# A nanobody against a YgiT-type zinc finger protein

Let's begin with the surface our nanobody covers. It belongs to a bacterial YgiT-type zinc finger protein, and it is made of beta strands, the loops adjoining them and a short stretch of helix. Keep in mind that every structure and every change in binding here is a computer's prediction, and none is an experimental observation.

Here is the target: MEERRETRKRWVQRGQYAVEVQVEVVYPKDCPAEACLEPATVRWLDEVARRAEAGDLEYLRSAGRVFQAVVG

And here is the starting nanobody: QVQLVESGGGLVQTGGSLRLSCAASGRTSSINLMGWFRQAPGKEREFVSSIDLGSGFTFYANSVKGRFTISRDNAKNTVYLQMNSLKAEDTAVYYCAADGPGPGLYDGGNFFAYWGQGTQVTVSS

Structure prediction before any mutation:
């Protein structure tokens, strides 16, 4: 059986920023109930997280939809 | 490993208010983020609000700012969504979500990994 792939929305939140991004998830043939992220996607999500902590809005807006925390 | 149960949905008139609750159970000690999403018929699920349980920072979609408030109780396993000034466009199934370990080899960020079954909110004129 071929791998099943889906695009899903994921939420990366660090410090005062949250970014809604789209990622491809893979369901392996051996364990089709378990969704997995490929290593490149994990590295990209890690970069998004680092940029969010650094407050790099230009990068974050290129990665996805950006939300800023309401201080309260 | 984590179960989320929403409650508080229902039918309400435009301008009315509802309060949603989400109780987390299971291995809840690792939860850092909880939030709410909604999905209207024929549309993609969209972010509504979230709270960082450590810092207390809250986040809102622009469409709900000023009308919805997310909060938590002292036990930090339950969050609430107070929805005021409800509009017809707020009609949707509302889902509670919590972060957890990401799928795959390495998780470099927080993901909403656990999802409730959803509670229907219907706003009629």
């Amino acid at each position: 059986m071929e791998e099943r792939r889906e695009t899903r929305k994921r939420w990366v939140q660090r410090g005062q920023y949250a970014v809604e991004v789209q990622v491809e998830v893979v369901y392996p043939k051996d364990c089709p109930a378990e969704a997995c992220l490929e290593p490149a996607t994990v590295r990209w999500l890690d970069e998004v997280a680092r940029r969010a902590e650094a407050g790099d809005l230009e990068y974050l807006r290129s990665a996805g939809r950006v939300f800023q925390a309401v201080v309260g | 490993q984590v179960q989320l149960v929403e409650s508080g949905g229902g039918l309400v008139q435009t301008g009315g208010s509802l309060r949603l609750s989400c109780a987390a159970s299971g291995r809840t000690s690792s939860i850092n983020l909880m939030g709410w999403f909604r999905q209207a018929p024929g549309k993609e699920r969209e972010f509504v609000s979230s709270i960082d349980l450590g810092s207390g920072f809250t986040f809102y979609a622009n469409s709900v700012k000023g009308r919805f408030t997310i909060s938590r109780d002292n036990a930090k396993n339950t969050v609430y969504l107070q929805m005021n000034s409800l509009k017809a466009e707020d009609t949707a199934v509302y889902y509670c979500a919590a972060d957890g370990p990401g799928p795959g080899l390495y998780d470099g960020g927080n993901f909403f990994a656990y999802w409730g079954q959803g509670t229907q909110v219907t706003v009629s004129s």

We number sequentially along each chain, without an antibody numbering scheme. Each variant is compared with the best design so far, which we call the template. Edits are always in the binder.

## CDR3 and the strand from R8 to W11

We start with N110F and A113E, both in CDR3, and the pair is predicted to strengthen binding. The starting nanobody has no reliable placement on the target, whereas this variant settles into one. Its F110 makes a backbone-to-backbone hydrogen bond with the target's W11, as neighbouring strands do, and its E113 forms a salt bridge with the target's R8. An acid suits that arginine in a way alanine cannot, but the edits arrive together, so we cannot divide the credit. Both go into the template.

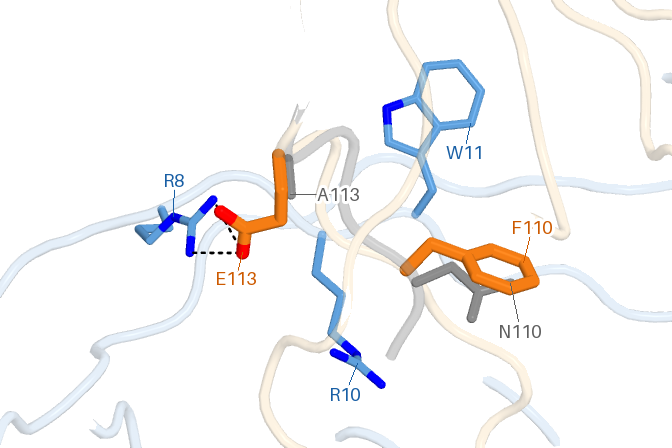
N110F and A113E by the target's R8, R10 and W11, with the old binder laid onto the new pose; in the close-ups, old side chains are gray, new ones orange and target residues blue. Dashes in these pictures mark polar contacts in a single prediction; a bond that most other predictions lack is treated as absent in the text.

## CDR2 and CDR3 together

Now take F57S in CDR2 with G108R in CDR3. The result is a predicted loss. In the template, F57 rests against the target's G15 and A69, while G108 just grazes Q13 and R14. Serine gives up the ring's surface, and arginine brings bulk and positive charge near the target's own R14. Either could matter, but the variant cannot be placed with confidence, so we have no new contacts to check.

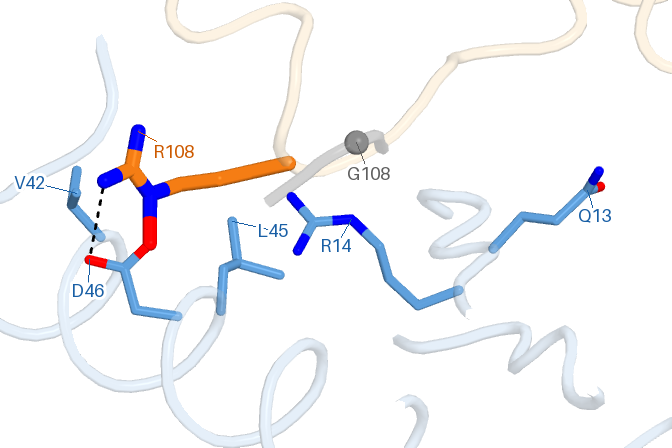
G108R with the target's Q13, R14, V42, L45 and D46.

Pairing F57I with G109L gives a variant that ranks lower, again with no dependable pose. Isoleucine keeps position 57 hydrophobic but trades a flat ring for a branched chain. G109 hydrogen-bonds through its backbone to the target's R10, and leucine might disturb that arrangement, though we cannot tell which edit is responsible.

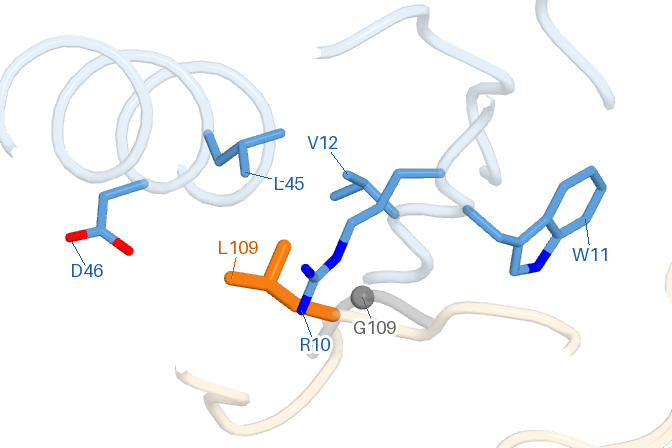
G109L with the target's R10, W11, V12, L45 and D46.

Next come F57M and F111L, which together are predicted to weaken binding. The template's F111, in CDR3, lies against the target's R8, K9, R10, V23 and V25. Arginine and lysine have long hydrocarbon stems, so with the valines they make a good bed for a ring. This variant replaces two rings with aliphatic chains, and its position on the target becomes uncertain.

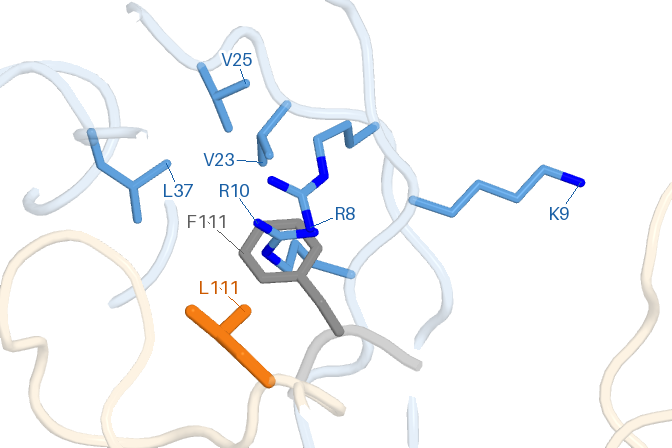
F111L with the target's R8, K9, R10, V23, V25 and L37.

What about S55R with G109A? It is predicted to bind worse, and it too lacks a trustworthy pose. S55, in CDR2, has no lasting contact to lose, while G109 has that backbone bond to the target's R10. The added charge or the loss of glycine's flexibility might be responsible, but the contacts do not settle it.

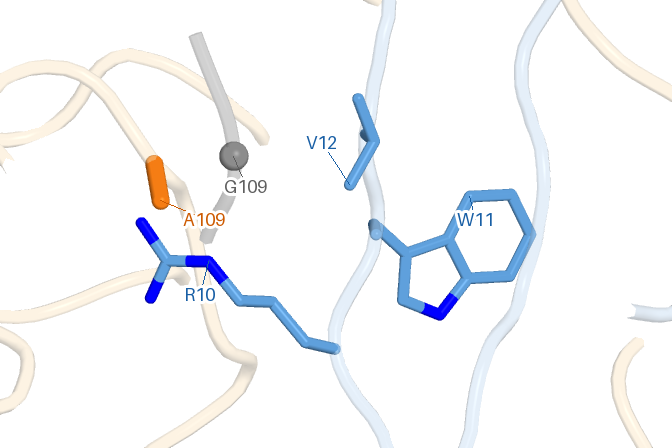
G109A with the target's R10, W11 and V12, the variant laid onto the earlier design's pose.

With F110I and E113A we revisit the first two positions, and we get a predicted loss. Alanine cannot make the salt bridge to the target's R8. Isoleucine could in principle keep the backbone bond to W11, yet no convincing pose emerges. This supports F110 and E113 as a pair without separating them. The template stays as it is.

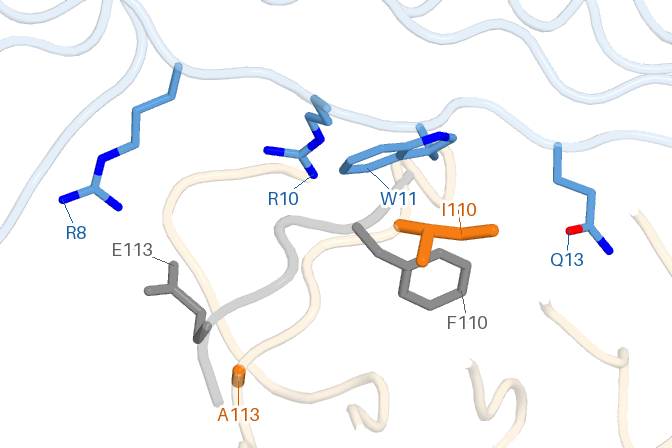
F110I and E113A with the target's R8, R10, W11 and Q13.

## Around the target's W11 and Q13

Over in CDR1, L33V brings a large predicted gain. L33 only brushes the target's Q13, and V33 has no consistent target contact in this variant, so the contacts do not explain the result. Perhaps the shorter side chain lets the neighbouring loops sit more comfortably. We carry V33 into the template.

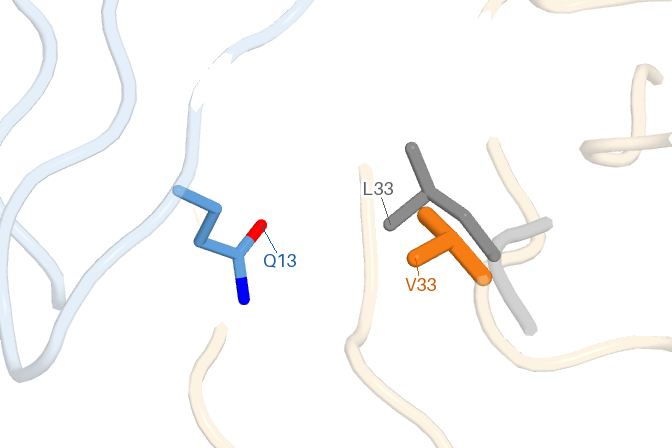
L33V beside the target's Q13.

Back in CDR3, F110G on its own ranks far lower. In the current template, F110 both packs against the target's W11 and shares the backbone bond with it. Glycine keeps only a glancing touch on R10 and W11. The binder's F111 also loses its packing on R8 and K9, and its D52 loses a hydrogen bond to Q13, although F57 picks up Q16. Notice that removing a side chain costs a backbone bond. The ring probably helps hold this stretch of CDR3 in register.

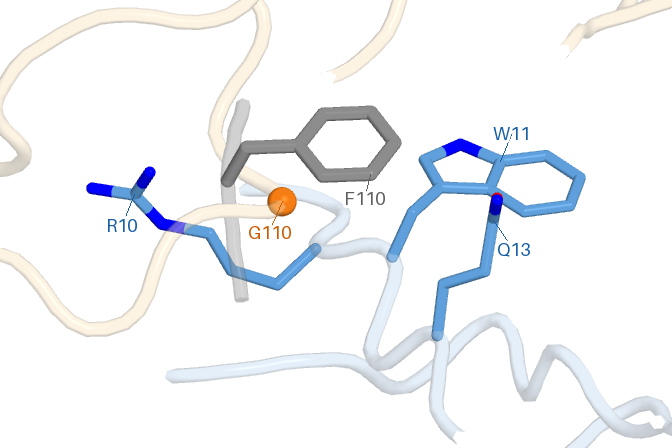
F110G with the target's R10, W11 and Q13.

Combine D52G in CDR2 with G104I in CDR3, and predicted binding is about the same. Position 52 gives up its hydrogen bond to the target's Q13, and position 104 its faint contact with A35. Neither new residue finds a regular partner. Elsewhere, the binder's L105, Y106 and D107 gain contacts with V42, R14 and V12 respectively, while F57 leaves G15 and P103 leaves C36. These shifts may simply cancel, and we keep neither edit.

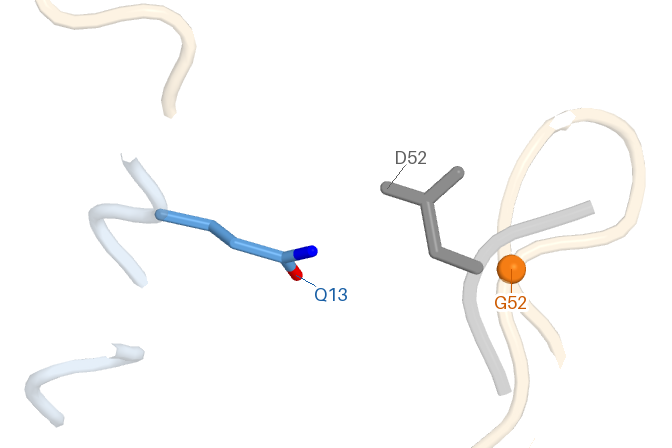
D52G beside the target's Q13.

## CDR2 and the patch from G15 to V70

The single edit F59A produces a large predicted loss. F59 spreads across the target's Q13, Q16, Y17, A18, F67, Q68 and A69, and alanine barely reaches A18 and Q68. The binder's F37, F57 and F110 find new packing on W11 or Q13, but its D52 loses Q13, F57 loses G15 and P103 loses C36. The likely lesson is that this broad patch needs a large side chain to cover it.

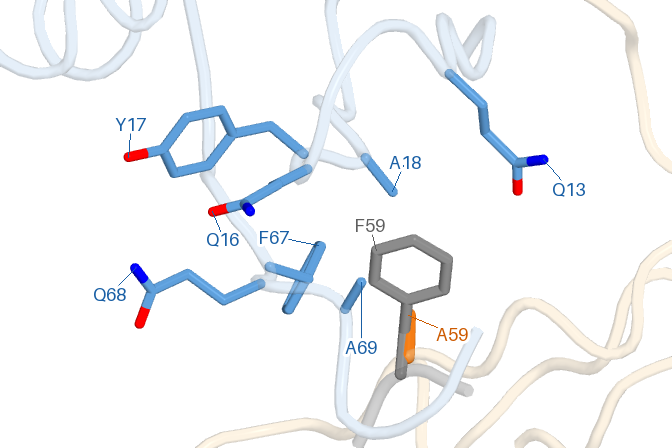
F59A with the target's Q13, Q16, Y17, A18, F67, Q68 and A69.

Two residues away, F57H leaves the ranking essentially unchanged. Phenylalanine here touches the target's G15, A69 and V71, and histidine keeps only A69. Meanwhile, the binder's L105 gains packing on L37 and V42, and Y106 gains a backbone bond to R14. So a smaller, more polar ring seems acceptable at 57. The serine, isoleucine and methionine variants all had a second edit, so they cannot prove that a ring is required. The template keeps F57.

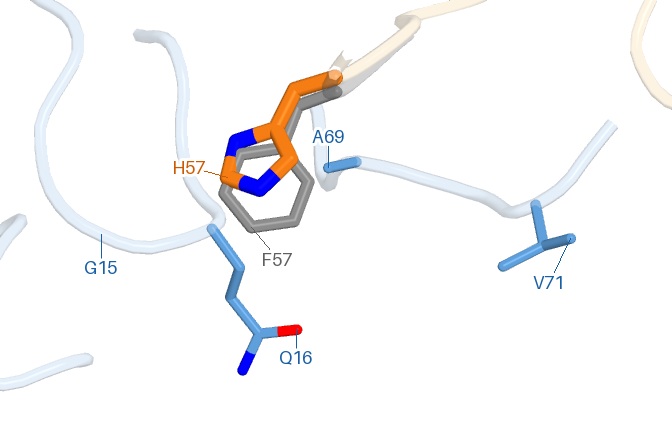
F57H with the target's G15, Q16, A69 and V71.

Between those two sits T58, and T58L makes little difference to predicted binding. Threonine bonds to the backbone of the target's V70 through both its own backbone and its side chain. Leucine keeps the backbone pairing, loses the side-chain bond and packs on G72. That looks like an even trade, and T58 stays.

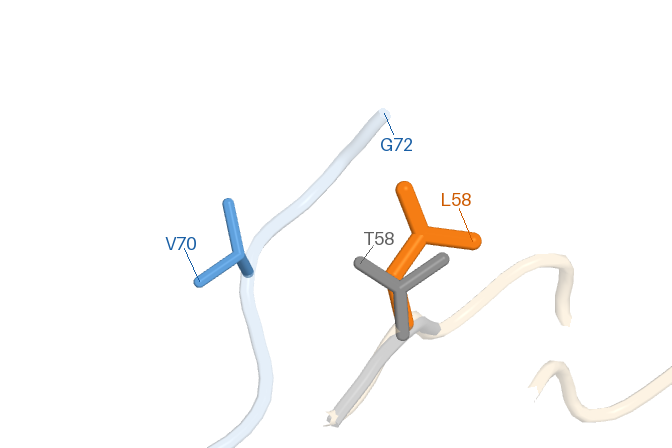
T58L with the target's V70 and G72.

## CDR3 between strand and helix

For G109N with F112Y, the prediction is again roughly level. N109 preserves the backbone bond to the target's R10 and adds packing on V12, while Y112 lies on W11 just as phenylalanine does. The binder's G108 gains a backbone pairing with Q13, and F110 takes up packing on Q13 as F59 lets go. So position 109 need not be glycine, at least in this setting. Neither edit is carried forward.

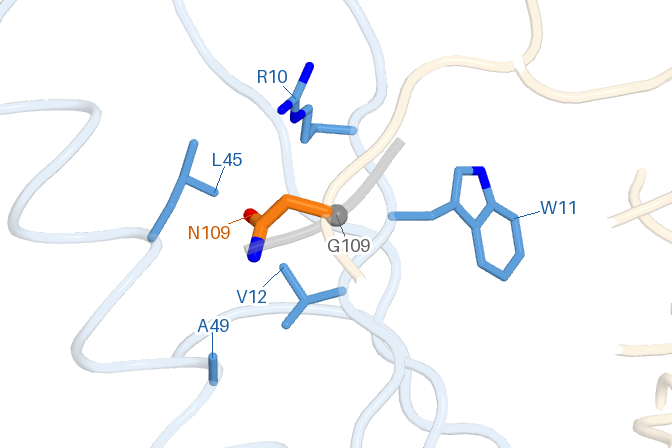
G109N with the target's R10, W11, V12, L45 and A49.

Now we make Y106D and D107G, and this variant is predicted to bind better. In the template, Y106 packs on the target's R10, L37 and V42. D107 has a backbone bond to R14, but it also sits close to the target's D46, acid against acid. Afterwards, D106 only skims D46, and G107 lightly touches R10, V42 and D46. The binder's G108 gains backbone bonds to R10 and D46, F110 gains packing on Q13, and D52 loses its bond to Q13.

Plausibly, easing the charge repulsion and adding a flexible glycine let the loop settle against the helix, outweighing the lost tyrosine packing. Neither edit is tested alone, and both join the template.

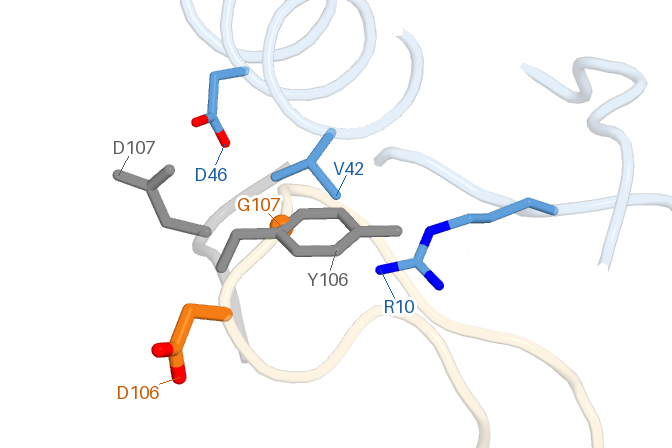
D107G and Y106D with the target's R10, V42 and D46, the old binder laid onto the new pose.

We return to F111L, this time by itself, and it ranks far lower. Phenylalanine covers the target's R8, K9, R10, V23 and V25, whereas with leucine the binder has no well-defined placement at all. Here we can attribute the effect to one edit. Being hydrophobic is apparently not enough, and the ring's breadth and flatness probably matter.

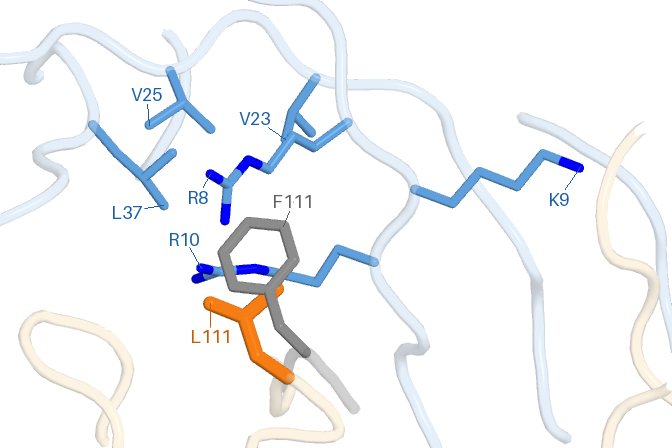
F111L with the target's R8, K9, R10, V23, V25 and L37.

Then we try G104M with F111W, a combination predicted to weaken binding greatly. G104 hardly touches the target's R10 and L37, while M104 makes a backbone bond to R10 and packs on L37 and V42. W111 keeps R8, K9, R10 and V23 but exchanges V25 for L37. The binder's D52 regains its bond to Q13, yet P103 loses its backbone bond to R10 and F110 its packing on Q13. The two larger residues may crowd the loop, though we cannot single out either one. New contacts, as you see, do not guarantee a predicted gain.

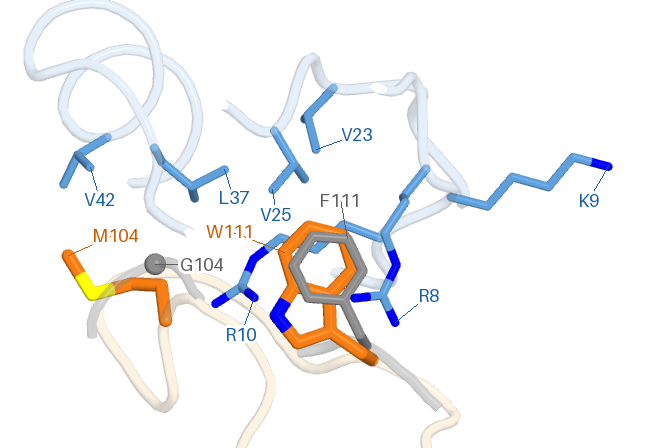
F111W and G104M with the target's R8, K9, R10, V23, V25, L37 and V42.

## The whole interface

The best design overall carries L33V, Y106D, D107G, N110F and A113E. It ranks far higher than the start, and its interface is predicted with confidence.

Its sequence is: QVQLVESGGGLVQTGGSLRLSCAASGRTSSINVMGWFRQAPGKEREFVSSIDLGSGFTFYANSVKGRFTISRDNAKNTVYLQMNSLKAEDTAVYYCAADGPGPGLDGGGFFFEYWGQGTQVTVSS

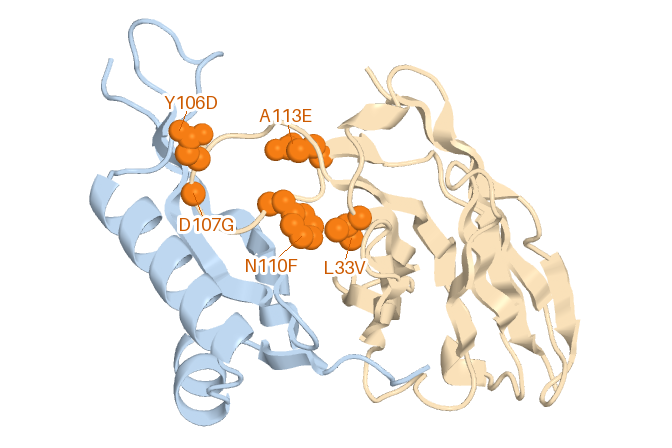
The whole final complex, with the target pale blue, the binder pale orange and the side chains that differ from the start as orange spheres.

So what does this target want? The predictions favor aromatic side chains on both sides of its R8 to W11 strand: F110 against W11, and F111 on the stems of R8, K9 and R10 and on V23 and V25. The binder's F112 and framework F37 and F47 also pack on W11, and an acid at 113 pairs with R8. Backbone bonds secure CDR3, from P103, G108 and G109 to R10, from G108 to D46 and from F110 to W11.

In CDR2, the predictions favor the large ring of F59 over the target's Q16 to A18 and F67 to A69, with the backbone of 58 paired to V70. Positions 57 and 58 allow some variety. In CDR1, valine is preferred to leucine at 33, where it packs on Q13 in the final model.

The predictions argue most clearly against shrinking F59, F110 or F111. More tentatively, because the evidence comes from paired edits, avoid enlarging 104 and 111 together, and avoid an acid at 107, close to the target's D46.